The target is an Rrf2 family transcriptional regulator from unclassified Candidatus Bipolaricaulota, possibly a single domain of it.

Target sequence: MWITRESGLGLLALVVLAREGRASAERIAEEYGLSAPFLRQIMGQARRAGLVESRPGRGGGYTLTRSAKEISVAQALEAFGGKPTSVACLAGVDCPLAEDCPTRPLWEWLEERIAKWLSELSLEDLAENRL

Starting antibody Fv, numbered sequentially along each chain: VH: EVQLVQSGAEVKKPGASVKVSCKASGYTFTDDWMYWVRQAPGQGLEWIGEIDPEDGSTNFNEKFKSRATLTVDTSTSTAYLELSSLRSEDTAVYYCARGDDFYYWGQGTLVTVSS VL: DIQMTQSPSSLSASVGDRVTITCKASQNVYDVVAWFQQKPGKAPKGLIRSASTLQSGVPSRFSGSGSGTDFTLTISSLQPEDFATYYCQQSFGNVITFGQGTKVEIK

Co-folded model of the target and the binder:
Amino acid sequence: MWITRESGLGLLALVVLAREGRASAERIAEEYGLSAPFLRQIMGQARRAGLVESRPGRGGGYTLTRSAKEISVAQALEAFGGKPTSVACLAGVDCPLAEDCPTRPLWEWLEERIAKWLSELSLEDLAENRL
Amino acid sequence: EVQLVQSGAEVKKPGASVKVSCKASGYTFTDDWMYWVRQAPGQGLEWIGEIDPEDGSTNFNEKFKSRATLTVDTSTSTAYLELSSLRSEDTAVYYCARGDDFYYWGQGTLVTVSS
Amino acid sequence: DIQMTQSPSSLSASVGDRVTITCKASQNVYDVVAWFQQKPGKAPKGLIRSASTLQSGVPSRFSGSGSGTDFTLTISSLQPEDFATYYCQQSFGNVITFGQGTKVEIK
Repeated sequence: MWITRESGLGLLALVVLAREGRASAERIAEEYGLSAPFLRQIMGQARRAGLVESRPGRGGGYTLTRSAKEISVAQALEAFGGKPTSVACLAGVDCPLAEDCPTRPLWEWLEERIAKWLSELSLEDLAENRL
Repeated sequence: EVQLVQSGAEVKKPGASVKVSCKASGYTFTDDWMYWVRQAPGQGLEWIGEIDPEDGSTNFNEKFKSRATLTVDTSTSTAYLELSSLRSEDTAVYYCARGDDFYYWGQGTLVTVSS
Repeated sequence: DIQMTQSPSSLSASVGDRVTITCKASQNVYDVVAWFQQKPGKAPKGLIRSASTLQSGVPSRFSGSGSGTDFTLTISSLQPEDFATYYCQQSFGNVITFGQGTKVEIK
């Protein structure tokens, strides 16, 4: 699933960094009424995925590792466990219908388009309201 | 000089718990996440989880989430892995590693689970 | 979880040989792949981060390449100290995963 609580909030945090250049997990959590420990978990995942770096010392927080235009929305969602599969059978779970499933072609068609659209959008596009 | 020094080998019975320590030195302990990885005899590497020493935030491999506890003591710059409900397949060398590039590793702690 | 599949599982080689080990991710991990060397009884040692960046103190005969799903570790001229087991790792996903390892043995 592309959008989960984790991937959605992760994308939000990255868009905040794109807009402001630098932000702490605590400030983002306060601004959006979120758990600061949860936001730090999110930022840890973003750091592992190479999307942010932490800034030590007073005024700390996080910055993007590269220009917001170079980070796709797909990449951002994937860093937090977002996946291009919308149904269990496309995610590799056993499907009783297998090759004869009449709706599987619809889900494959949809997933390809969603993945394409999300890959064509950047964090900069979201930060500047360009949809 | 960055060093990660782990507690000594342990022998446990099935159903018990074990707590492995990892004492860090040579850097500011709260600057980097600490990672825990294990290696069963003759097997590959398996990630258990990670902890941010600054606030205790954790992420876990789902396989271990119900049995593993990660903690830190910032006053002693020490990270801990506790693994409960031990089984014979938990016999492994347990490593701590510092930083997102896994450049610095502890020497490993052998935990043997036998009846 | 993102599966990392290494090839080969083992190989025999002579000093001076060029050695190539591959790693395939089950989904896009971009460039967030590391390579490790492990000798018997020792902790793993980092060789490569971010697919191609050589870690400090690692000899230049080691190199990494790839992005997306296909990654390669190359040792341009194998040395006696390079006989070890090598692991790839991805840390892009929620769960960090390692390849099964490749044992490089003396021919």

All structures and binding effects here are inferred by computation, not observed in experiments.

## Variant 1: L:I96W

Think of L:I96W as a large downgrade to predicted binding. L:I96, in CDR-L3, rests against the target's R48 (H: and L: mark the heavy and light chains, and target residues have no prefix). With tryptophan there, the complex cannot be placed reliably, perhaps because the ring is too bulky. The starting design remains the reference.

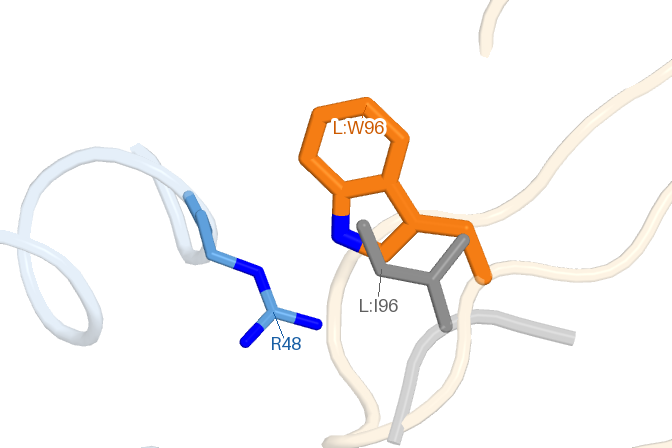
L:I96W beside R48, with the old side chain gray, the new one orange and target residues blue. Only one of the repeated predictions is pictured each time, with dashes for its possible hydrogen bonds; the discussion ignores those that don't recur across predictions.

## Variant 2: L:I96V

Predicted affinity after L:I96V stands above that of the reference. Valine keeps the contact with R48, while Q41 gains hydrogen bonds with H:T58 and H:N59, each involving backbone. The slightly smaller side chain may let the heavy chain settle better. This variant becomes the reference.

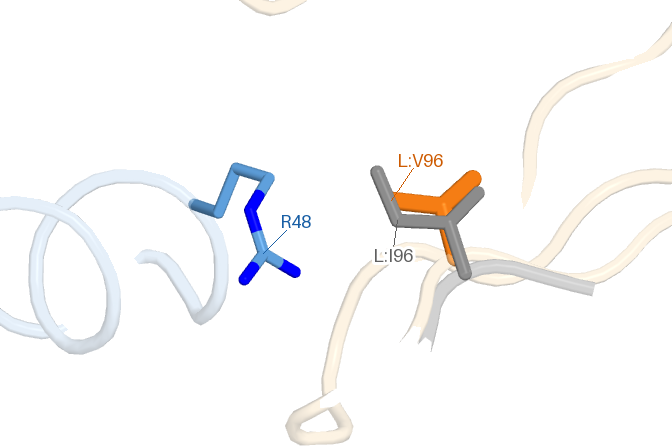
L:I96V beside R48.

## Variant 3: H:W33F + H:N59G + L:G93S

Together, these mutations are predicted to be strongly unfavorable. In the reference, H:W33 lies against G44 and R47, H:N59 hydrogen-bonds to the backbone of Q41, and the L:G93 backbone bonds to R48. The variant has no dependable binding geometry, and we cannot tell which mutation is responsible.

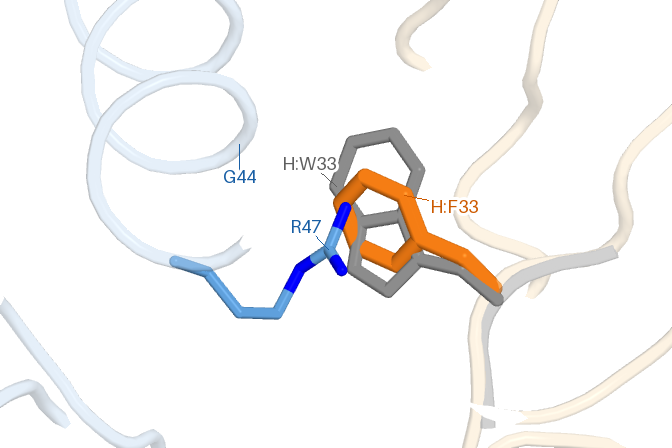
H:W33F with G44 and R47, the variant laid onto the earlier pose.

## Variant 4: L:N94P

The L:N94P variant's affinity is estimated to be far higher than the reference's. In the reference, this CDR-L3 asparagine only grazes the target. Proline sits against F80 and G81, its backbone hydrogen-bonds to R48, and L:Y30 gains packing with E78. The ring plausibly stiffens the loop while offering F80 a nonpolar partner. The new reference carries L:I96V + L:N94P.

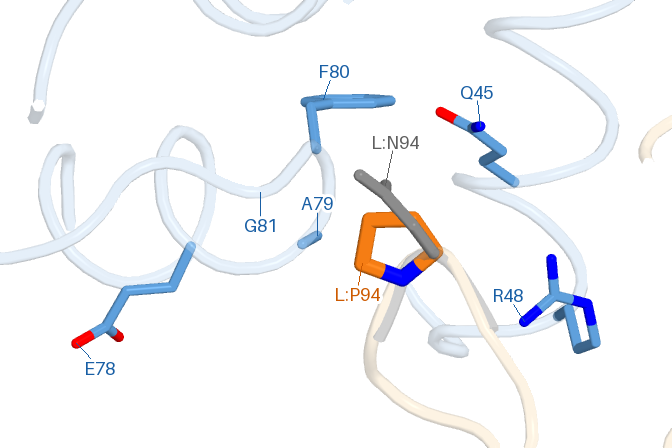
L:N94P with Q45, R48, E78, A79, F80 and G81.

## Variant 5: H:E50T + L:Y30G + L:S91D

Think of this trio as a major setback for predicted binding. It removes the H:E50 salt bridge to R48 and the L:Y30 ring that meets Q75 and E78, and puts a charge at L:S91, another partner of R48. The antibody adopts a different pose, with H:T50 against P56, L:D91 at R58 and G59, and L:G30 just brushing E30. The combined losses probably undermine the original site, and the reference stays.

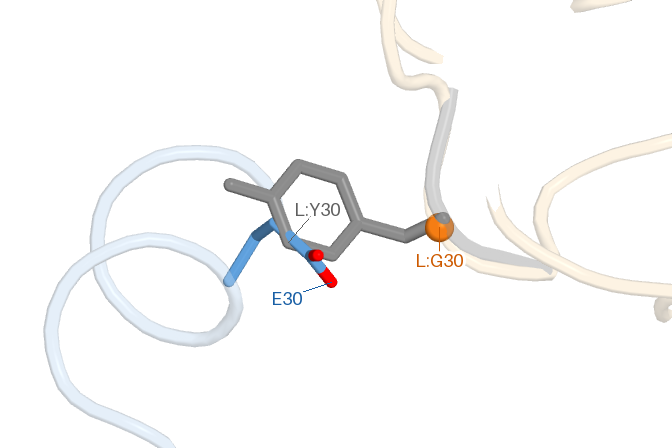
L:Y30G near E30, the old binder laid onto the new pose.

## Variant 6: L:F92I

Modelled affinity after L:F92I falls far below that of the reference. L:F92, in CDR-L3, covers A49, Q75, E78 and A79, and with isoleucine no reliable pose emerges. The small alanines likely leave a surface that suits a flat ring better than a short, branched side chain.

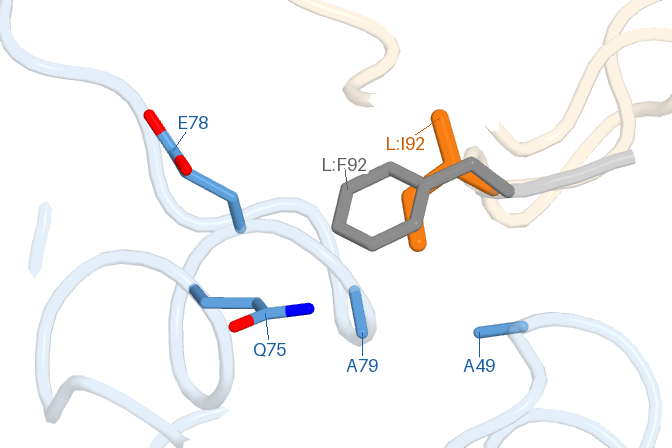
L:F92I with A49, Q75, E78 and A79, the variant laid onto the earlier pose.

## Variant 7: H:N59F

H:N59F is predicted to be highly unfavorable. This CDR-H2 position trades its hydrogen bond to the Q41 backbone for packing against Q41, G44 and Q45. H:Y35 gains a hydrogen bond to R47, but the L:S91 backbone loses its bond to R48. The rigid ring may be accommodated at the expense of the light chain's hold.

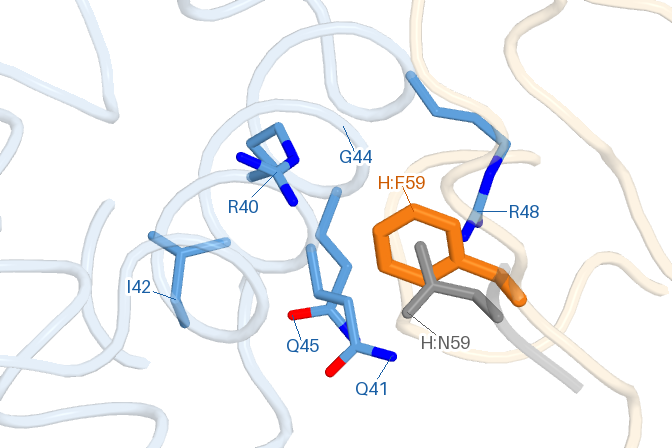
H:N59F with R40, Q41, G44, Q45 and R48.

## Variant 8: H:T58S + H:N59S + L:F92L

This variant's affinity is estimated to be much lower than the reference's. The heavy-chain mutations alter the residues bonded to Q41, while L:F92L removes the ring over A49 and A79. The pose becomes uncertain. That echoes L:F92I, although the leucine's own effect is not isolated.

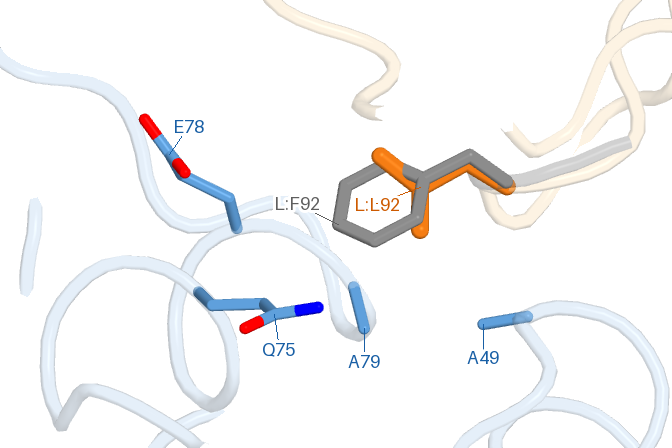
L:F92L with A49, Q75, E78 and A79, the variant laid onto the earlier pose.

## Variant 9: L:Y30D

Think of L:Y30D as a steep downgrade in predicted binding. This CDR-L1 tyrosine leans on Q75 and E78 and hydrogen-bonds to the latter. Aspartate is shorter and brings a negative charge toward that glutamate. Lost packing and repulsion could both explain why no convincing complex forms in the model.

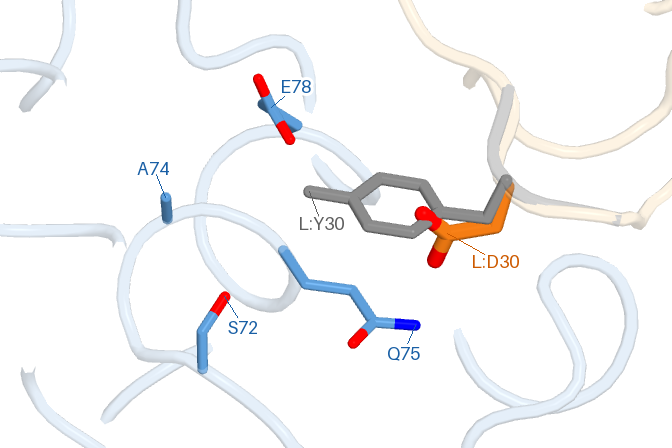
L:Y30D with S72, A74, Q75 and E78, the variant laid onto the earlier pose.

## Variant 10: H:W33Q + H:N59Q + L:G93D

Computed affinity after these mutations stands well below that of the reference, with no trustworthy pose. They remove the ring over G44 and R47, lengthen the amide at Q41, and replace a glycine whose backbone bonds to R48. The same positions changed together in variant 3, so their separate roles remain unresolved.

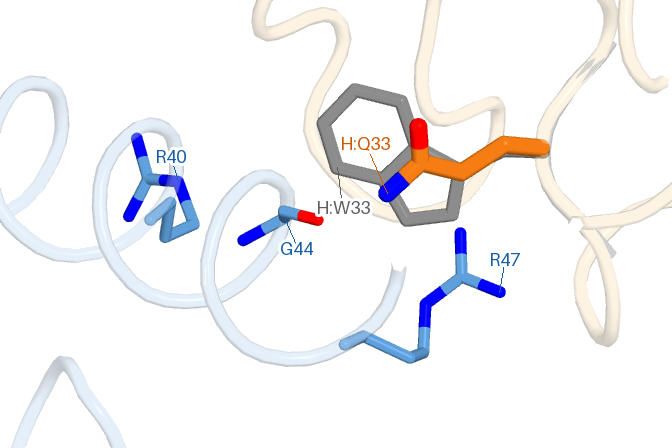
H:W33Q with R40, G44 and R47, the variant laid onto the earlier pose.

## Variant 11: L:S91A

L:S91A has essentially no predicted effect. Alanine preserves both the packing against R48 and the hydrogen bond, which comes from the backbone, so the serine hydroxyl appears dispensable. L:Y30 loses its packing with E78 at no evident cost. The reference keeps serine.

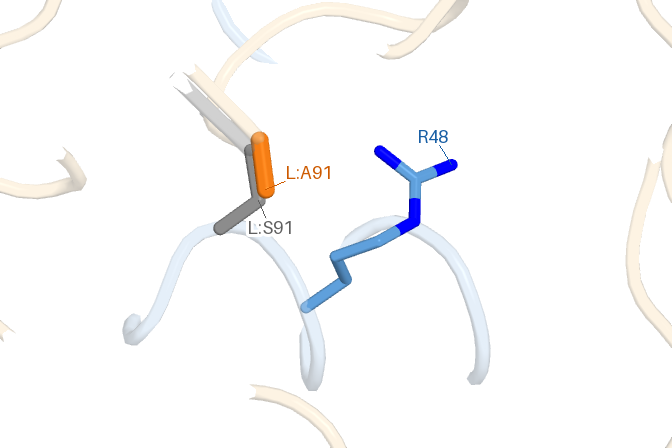
L:S91A beside R48.

## Variant 12: H:S57N + L:Y30L + L:S91W

This variant's affinity is estimated to be far lower than the reference's. H:S57 had hydrogen-bonded to R40, L:Y30 to E78, and the L:S91 backbone to R48, but now the antibody cannot be positioned with confidence. Leucine lacks tyrosine's hydroxyl and tryptophan may crowd R48, though neither is tested alone.

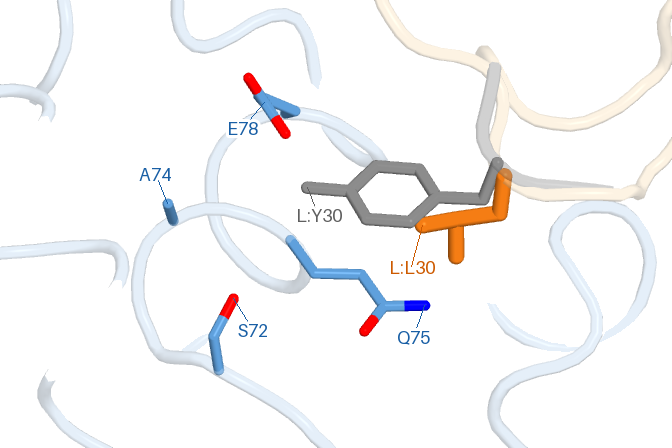
L:Y30L with S72, A74, Q75 and E78, the variant laid onto the earlier pose.

## Variant 13: H:S57T + H:N59L + L:S52D

Think of this combination as an upgrade to predicted binding. In CDR-H2, hydrogen bonds give way to packing: H:T57 meets R40 and Q41, and H:L59 lies along Q41, G44 and Q45. H:Y35 gains a hydrogen bond to R47, and both it and the framework residue H:W47 close in on R48. Position L:52, in CDR-L2, makes no lasting contact before or after.

Leucine reaches the same residues as phenylalanine did in variant 7, yet the L:S91 bond survives. Its smaller, more flexible side chain may fit this helix better, but no mutation here can be credited alone. All three enter the reference.

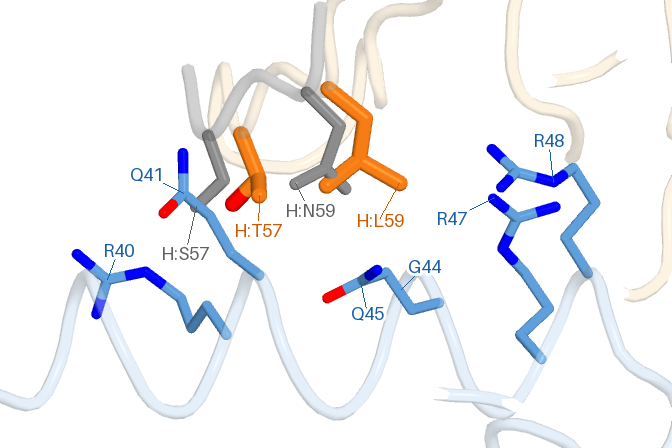
H:N59L and H:S57T with R40, Q41, G44, Q45, R47 and R48.

## Variant 14: L:V95Q

Expected affinity after L:V95Q is about level with the reference. Both valine and glutamine only skim R48, which probably explains the tolerance. H:W47 loses its packing with R48 without apparent penalty. Valine stays.

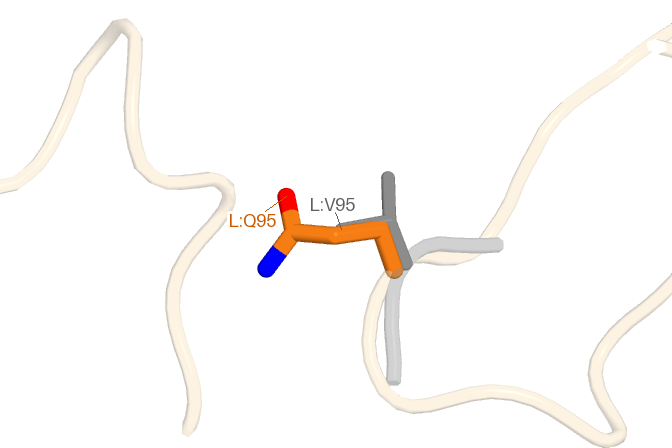
L:V95Q, with no target residue close enough to be drawn.

## Variant 15: L:F92W

L:F92W is predicted to be strongly unfavorable. Tryptophan still covers A49, Q75, E78 and A79, but packing is lost between H:Y35 and R48, L:Y30 and E78, and L:P94 and F80. The larger ring may push its neighbors away. Together with L:F92I, this suggests that both shape and size matter here.

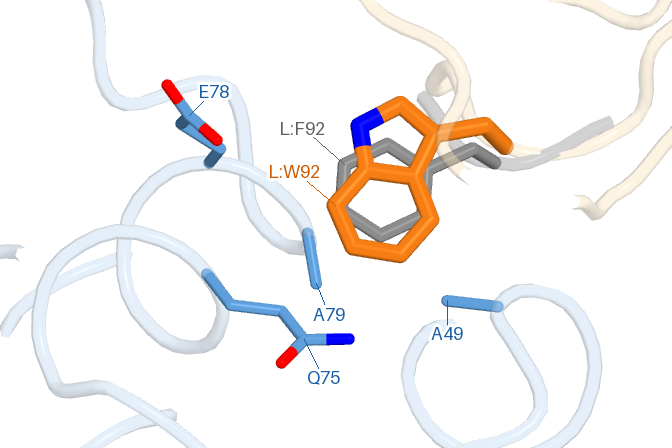
L:F92W with A49, Q75, E78 and A79.

## Variant 16: L:V96L

The L:V96L variant's affinity is estimated to be close to the reference's. Leucine maintains the contact with R48, while L:Y30 loses its packing with E78. Since leucine is as large as the original isoleucine, size alone does not explain valine's earlier advantage; shape or the intervening mutations may matter. Valine is retained.

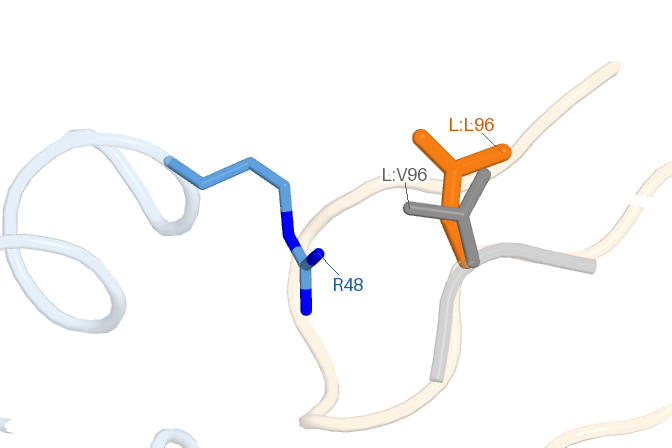
L:V96L beside R48.

## What the predictions favor

The best design is variant 13, carrying H:S57T + H:N59L + L:S52D + L:N94P + L:I96V. It is predicted to bind far better than the start, with a confidently modelled interface.

Final sequence: VH: EVQLVQSGAEVKKPGASVKVSCKASGYTFTDDWMYWVRQAPGQGLEWIGEIDPEDGTTLFNEKFKSRATLTVDTSTSTAYLELSSLRSEDTAVYYCARGDDFYYWGQGTLVTVSS VL: DIQMTQSPSSLSASVGDRVTITCKASQNVYDVVAWFQQKPGKAPKGLIRSADTLQSGVPSRFSGSGSGTDFTLTISSLQPEDFATYYCQQSFGPVVTFGQGTKVEIK

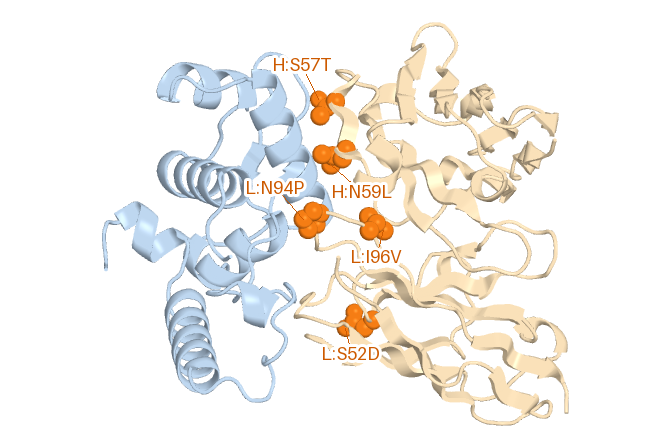
The final complex, with the target pale blue, the binder pale orange and side chains that differ from the start as orange spheres.

The predictions favor a binder that surrounds R48, using a salt bridge from H:E50, backbone hydrogen bonds from L:S91, L:G93 and L:P94, and a modest aliphatic side chain at L:96. Along the same helix, acidic H:D55 pairs with R40, H:D100 and H:E50 pair with R47, and H:W33 covers G44 and R47, though none of these is tested alone. Threonine at H:57 and leucine at H:59 are favored as part of a combination.

Around Q75 to G81, the models prefer tyrosine at L:30, phenylalanine at L:92 and proline at L:94. Alanine is tolerated at L:91, and glutamine at L:95. The changes to avoid are tryptophan at L:92 or L:96, isoleucine at L:92, phenylalanine at H:59, and aspartate at L:30, next to the target's E78.